Replacements in a nanobody directed at an anti-sigma factor antagonist

The target was an anti-sigma factor antagonist from Streptosporangiaceae.

Target sequence: MVPPDDTAFEVVLGEPGECTVVHIHGAFDWVTSPPLKANVERLWDSLRGGCLVLDLGPMSFCDSTGVGTLIELLNGCRERGVRLVLAAPPAYLRGMLTTTGLIELFEVTETVEQALQGSAGGEAGAGHPSPSR

Starting nanobody, numbered sequentially along the chain: EVQLQASGGGLVQAGGSLRLSCAASRSISSIIIMGWYRQAPGKQRELVASILSNGWTYYPDSVKGRFAISRDNAENTVYLQMNSLKPEDTAVYYCNTWLGRGLEFWGQGTQVTVSS

All structures and binding effects described here were predicted by computation, and none was measured experimentally.

Trial 1 introduced p.Leu99Ile in the binder's CDR3, where the leucine made a backbone-to-backbone hydrogen bond with target Ser64. Predicted binding was much weaker, and the starting design remained the baseline. The variant could not be placed reliably on the target. Isoleucine branches next to the main chain and may have disturbed the loop geometry behind that bond.

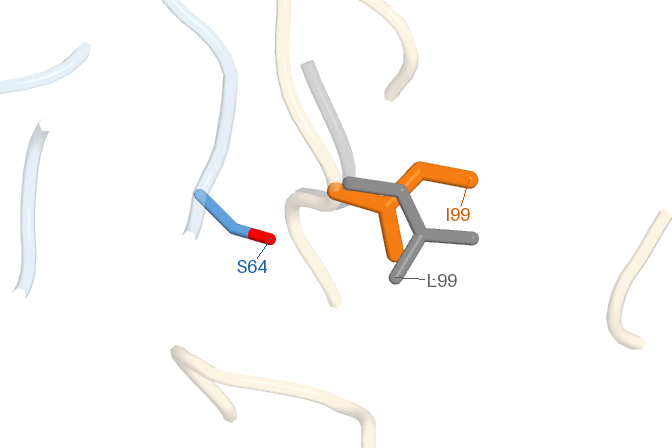
The p.Leu99Ile replacement beside target Ser64, with the old side chain gray, the new one orange and target residues blue. In every panel, a dashed line is a polar contact in that particular model; a bond that most other predictions lack is treated as absent in the text.

Trial 2 made p.Ile32Pro in CDR1, at a residue resting against target Ser64. By the model, this variant was far less likely to bind, and it had no well-defined binding position. Proline restricts the backbone and lacks an amide hydrogen, so it may have distorted CDR1.

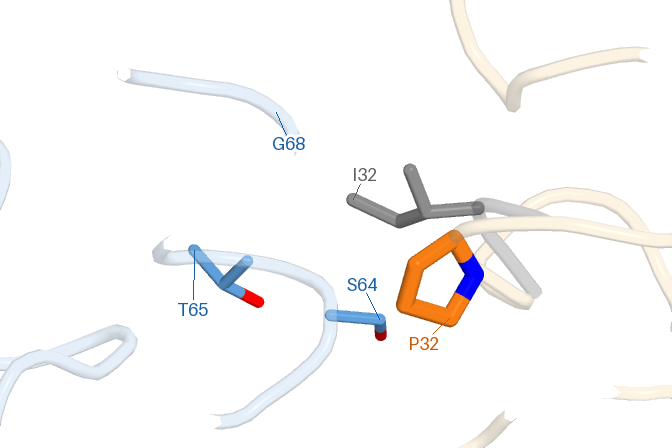
The p.Ile32Pro variant overlaid on the baseline pose, with target Ser64, Thr65 and Gly68.

Trial 3 combined p.Leu52Ile in CDR2 with p.Gly100Leu in CDR3. The original leucine contacted target Ile71 and Leu102, while the glycine only grazed target Cys62, Asp63 and Ser64. The modelled interaction became much weaker, and no convincing complex emerged. Losing a flexible glycine may have strained CDR3, but the two effects could not be separated.

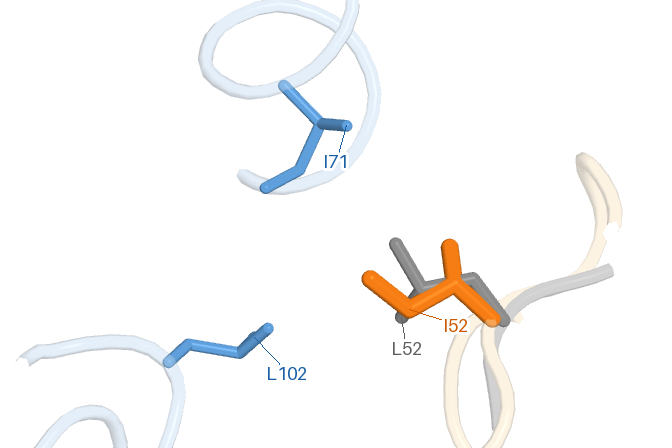
The p.Leu52Ile replacement superimposed on the baseline pose, near target Ile71 and Leu102.

Trial 4 paired p.Leu52Phe with p.Tyr58Glu in CDR2. The leucine lay against target Ile71 and Leu102, and the tyrosine against target Gly101 and Glu104. The pair was predicted to destabilize the complex greatly, leaving the binder's placement uncertain. Crowding by the phenyl ring or repulsion between the new glutamate and target Glu104 could have contributed.

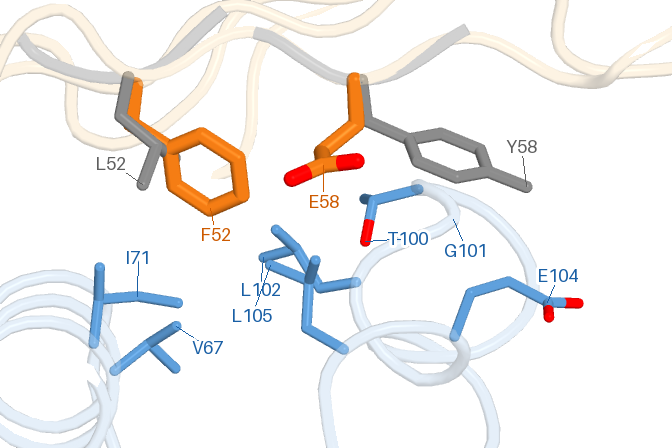
The p.Leu52Phe and p.Tyr58Glu replacements on the baseline pose, with target Ile71, Gly101, Leu102 and Glu104.

Trial 5 tested p.Ser50Glu in CDR2, where the serine hydrogen-bonded to the backbone of target Thr100. The variant was predicted to bind far worse and gave no dependable arrangement. A site so near the target's main chain probably had little room for a long, charged side chain.

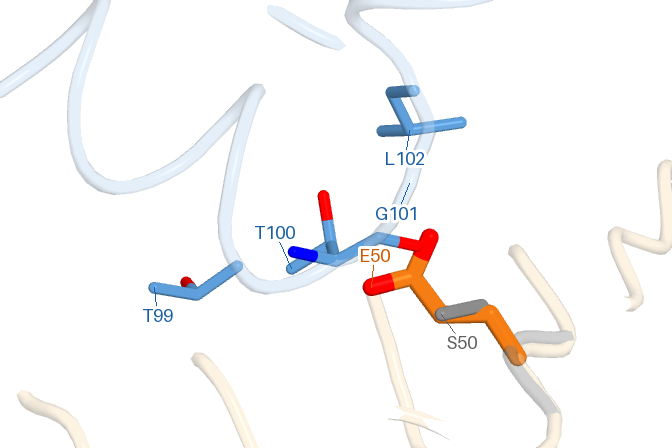
The p.Ser50Glu variant overlaid on the baseline pose, with target Thr99, Thr100, Gly101 and Leu102.

Trial 6 combined p.Leu52Val with p.Gly102Asn. The leucine touched target Ile71 and Leu102, whereas the CDR3 glycine had no consistent target contact. Predicted binding was stronger, and both replacements entered the baseline. The valine retained contact with target Ile71, and the asparagine found no regular partner. A smaller hydrophobic residue may have fitted this nonpolar patch more easily, or the asparagine may have influenced the shape of CDR3; neither was tested alone.

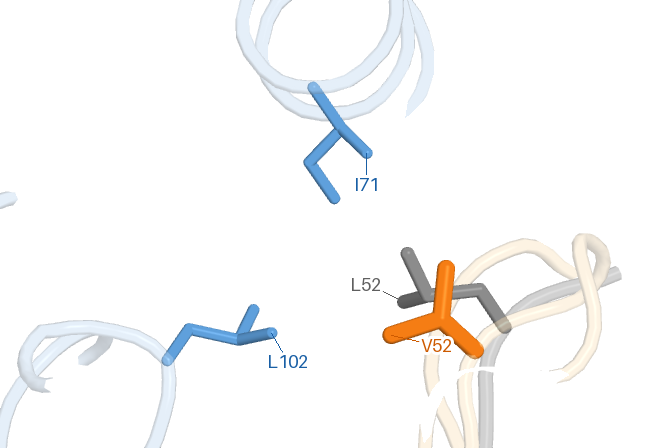
The p.Leu52Val replacement beside target Ile71 and Leu102.

Trial 7 introduced p.Arg101Trp in CDR3, where the arginine lay against target Phe61 and Tyr92. The modelled interaction got weaker. Tryptophan touched target Phe61 and made a main-chain hydrogen bond with target Cys62, but did not engage target Tyr92. Its broad, rigid ring may have been unable to fit against both aromatic residues.

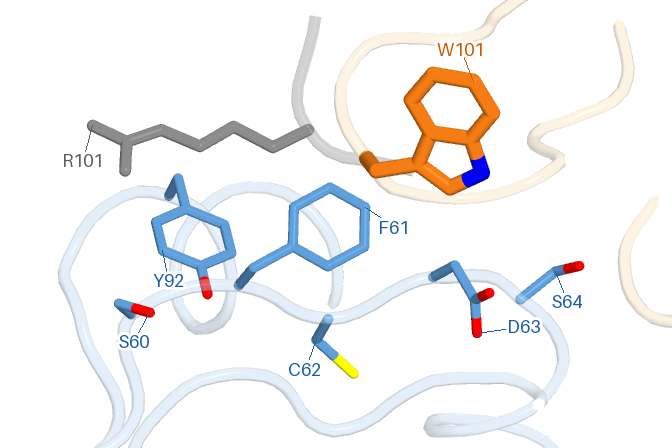
The p.Arg101Trp replacement with target Phe61, Cys62, Tyr92 and neighbouring residues.

Trial 8 made p.Leu99Asn at the binder residue whose main chain bonded to that of target Ser64. This variant was predicted to bind worse. Asparagine only brushed the serine. Binder Ile33 exchanged target Val67 for Thr100, binder Arg101 lost target Tyr92, and binder Trp56 gained target Leu74. Together with the isoleucine result, this suggested that leucine's particular shape helped position the backbone for hydrogen bonding.

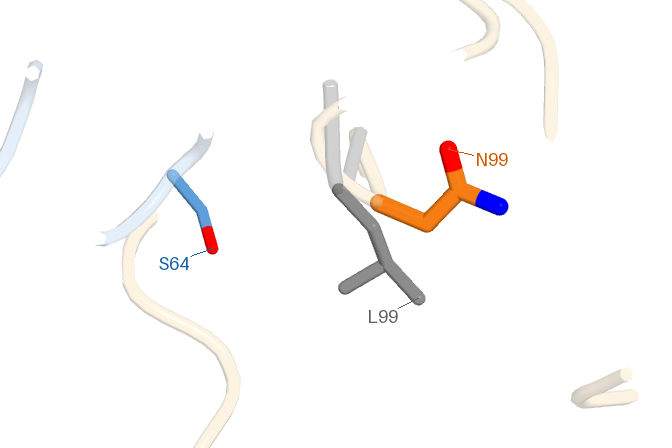
The p.Leu99Asn replacement next to target Ser64.

Trial 9 joined p.Ser50Phe to p.Tyr58Lys. The serine bonded to the backbone of target Thr100, and the tyrosine met target Gly101 and Glu104. Binding became far less likely, by the model, and the interface could not be defined with confidence. Like glutamate, phenylalanine may have been too large for binder position 50, although the lysine could also have been responsible.

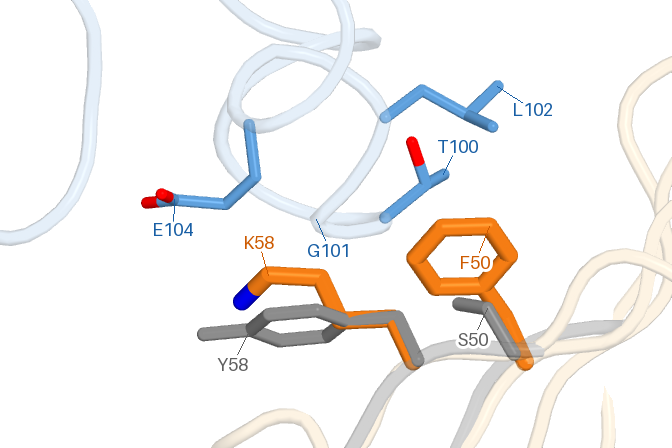
The p.Ser50Phe and p.Tyr58Lys replacements on the baseline pose, with target Thr100, Gly101, Leu102 and Glu104.

Trial 10 tested p.Ile33Phe in CDR1, where the isoleucine sat among target Val67, Met96 and Leu102. Predicted binding was much weaker. The phenylalanine contacted target Thr100 and Leu102, and the binder shifted. Binder Ile32 reached target Gly68, binder Asn54 hydrogen-bonded to target Asn75, and binder Trp98 traded target Asp63 for Thr100, while binder Arg101 left target Phe61 and Tyr92. The ring was probably too bulky for this hydrophobic site, displacing CDR3 from its aromatic partners.

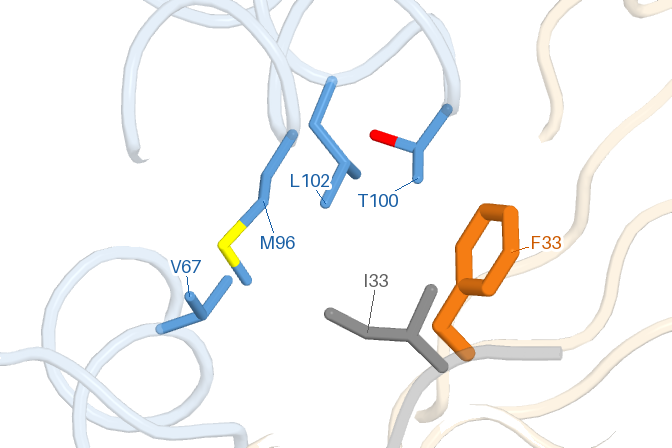
The p.Ile33Phe replacement among target Val67, Met96, Thr100 and Leu102.

Trial 11 introduced p.Tyr58Val, removing the ring that touched target Gly101 and Glu104. The replacement was predicted to stabilize the complex and was carried forward. Valine contacted target Gly101 and Leu105, and binder Trp56 gained target Leu74, although framework Tyr37 of the binder lost its hydrogen bond to the backbone of target Thr99. A compact nonpolar side chain may have let CDR2 settle against the target's leucines, outweighing the lost bond.

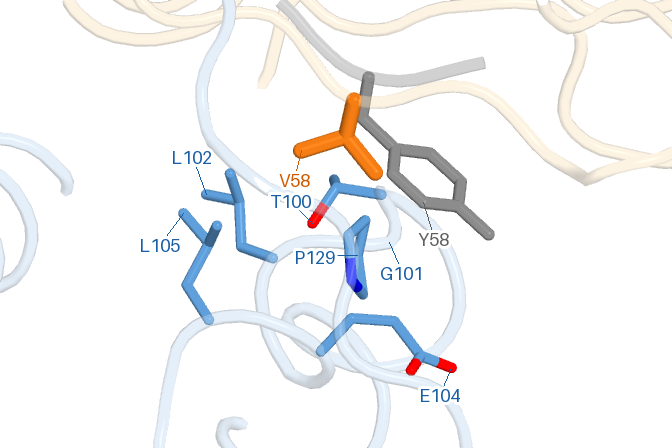
The p.Tyr58Val replacement with target Gly101, Glu104, Leu105 and nearby residues.

Trial 12 made p.Ser53Arg at a CDR2 position without a persistent target contact. The modelled interaction weakened. Arginine formed a salt bridge with target Glu72, and binder Ile32 gained target Gly68, but binder Ile33 lost target Val67. The new charge pair may not have repaid the cost of ordering a long side chain and loosening hydrophobic packing.

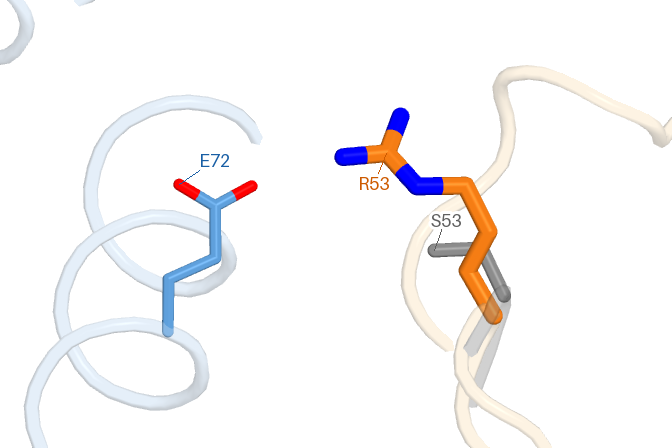
The p.Ser53Arg replacement beside target Glu72.

Trial 13 tested p.Arg101Pro; in the baseline at that point, the arginine rested against target Tyr92. The variant was predicted to bind better and became the baseline. Proline engaged both Phe61 and Tyr92 of the target, and binder Val52 gained target Leu102. Proline rings often sit well against aromatic faces, and this one may also have held CDR3 in a suitable conformation.

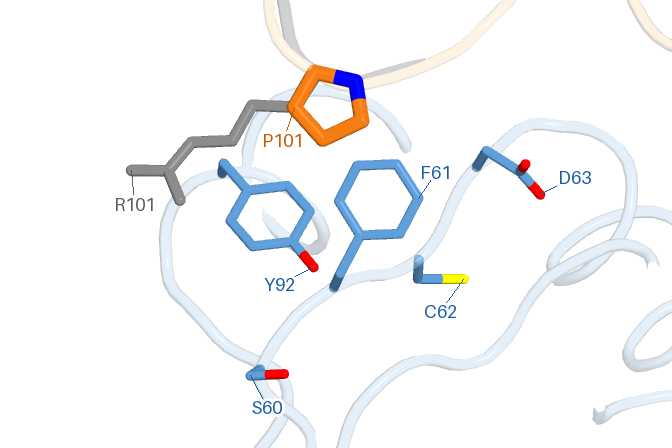
The p.Arg101Pro replacement with target Ser60, Phe61, Cys62, Asp63 and Tyr92.

Trial 14 introduced p.Pro101Met, replacing the ring that met target Phe61 and Tyr92. By the model, the variant was less likely to bind. Methionine touched the same residues, so the contacts did not explain the difference. Loss of proline's backbone restraint was one possible cause.

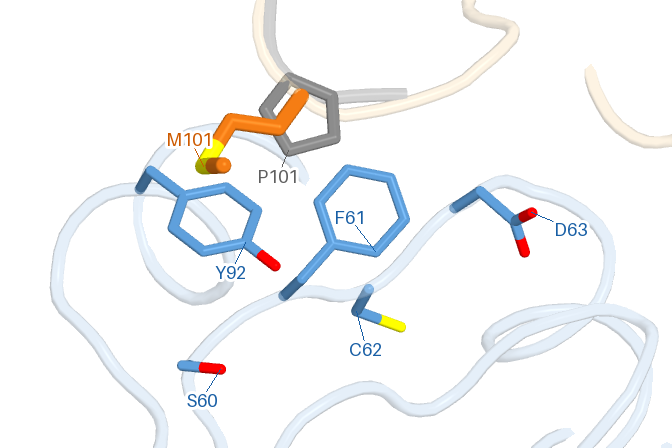
The p.Pro101Met replacement near target Phe61 and Tyr92.

Trial 15 combined p.Trp56Phe with the reversion p.Val58Tyr in CDR2. The tryptophan spanned target Ile71, Leu74, Asn75, Leu105 and Arg133, and the valine touched target Gly101 and Leu105. Predicted binding was weaker. Phenylalanine met target Leu102 and Leu105, and tyrosine returned to target Gly101 and Glu104. Binder Ile33 lost target Leu102, and binder Leu99 lost a hydrogen bond from its backbone to target Ser64. Given trial 11, the reversion plausibly explained at least part of the decline, leaving the phenylalanine's effect unresolved.

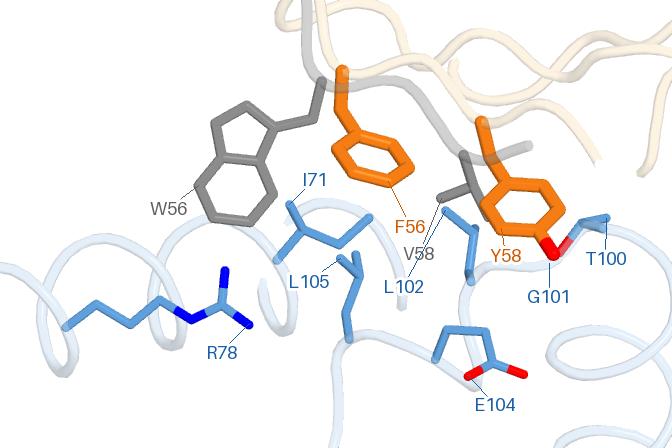
The p.Trp56Phe and p.Val58Tyr replacements with target Ile71, Gly101, Leu102, Glu104 and Leu105.

Trial 16 made p.Trp56Leu, removing the indole that lay across target Ile71, Leu74, Asn75, Leu105 and Arg133. Predicted binding was essentially unchanged, and the baseline kept its tryptophan. The new leucine touched only target Leu105, and binder Val52 lost target Leu102. The indole's broad footprint therefore seemed to contribute less than its size suggested.

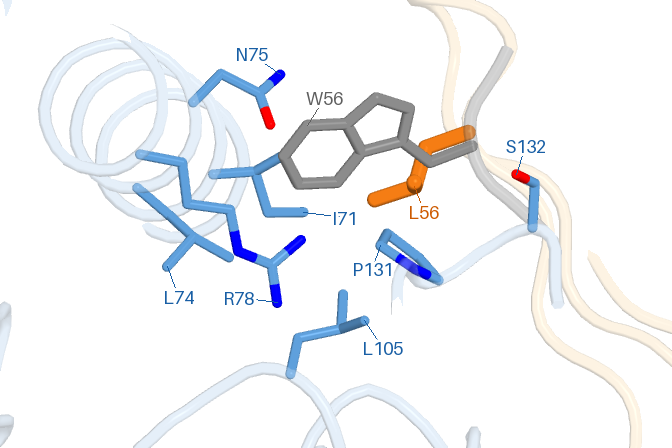
The p.Trp56Leu replacement with target Ile71, Leu74, Asn75, Leu105 and surrounding residues.

The best design overall carried p.Leu52Val, p.Tyr58Val, p.Arg101Pro and p.Gly102Asn. It was predicted to bind far better than the starting nanobody, and its interface was modelled with confidence.

Final sequence: EVQLQASGGGLVQAGGSLRLSCAASRSISSIIIMGWYRQAPGKQRELVASIVSNGWTVYPDSVKGRFAISRDNAENTVYLQMNSLKPEDTAVYYCNTWLGPNLEFWGQGTQVTVSS

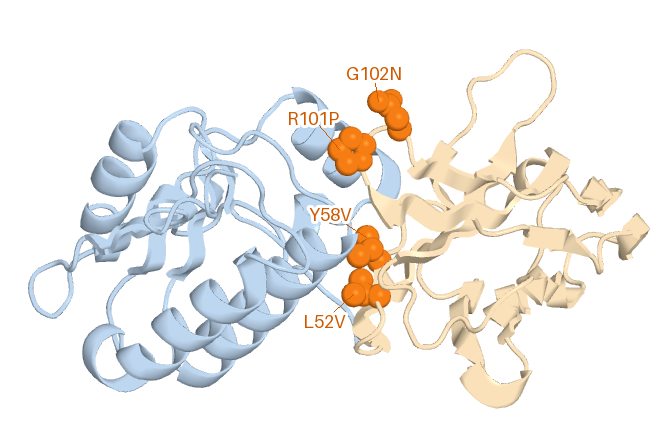
The final complex, with the target pale blue, the binder pale orange and side chains that differ from the start shown as orange spheres.

The predictions favored a largely hydrophobic interface supported by backbone hydrogen bonds. In the binder's CDR3, they favored Leu99 bonded to target Ser64, and a compact, rigid Pro101 against target Phe61 and Tyr92. In CDR1, aliphatic side chains suited the target, with binder Ile32 against target Ser64 and binder Ile33 among target Val67, Met96 and Leu102. In CDR2, the preferred residues were a small Ser50 bonded to the backbone of target Thr100 and a compact, nonpolar Val58 against target Gly101 and Leu105. Binder Val52, beside target Ile71 and Leu102, was supported only in combination with binder Asn102, and binder position 56 accepted either tryptophan or leucine.

Other contacts in the final model came from positions that were never varied. Binder Trp98 lay against target Asp63, Ser64, Val67 and Met96; binder Tyr37 and Leu47 met target Thr99 and Thr100, respectively; and binder Thr57 shared a backbone hydrogen bond with target Ser132. Within the binder, the predictions argued against bulky residues at positions 33 and 50, proline at 32, isoleucine or asparagine at 99, tryptophan or methionine at 101, and arginine at 53, despite the salt bridge it formed.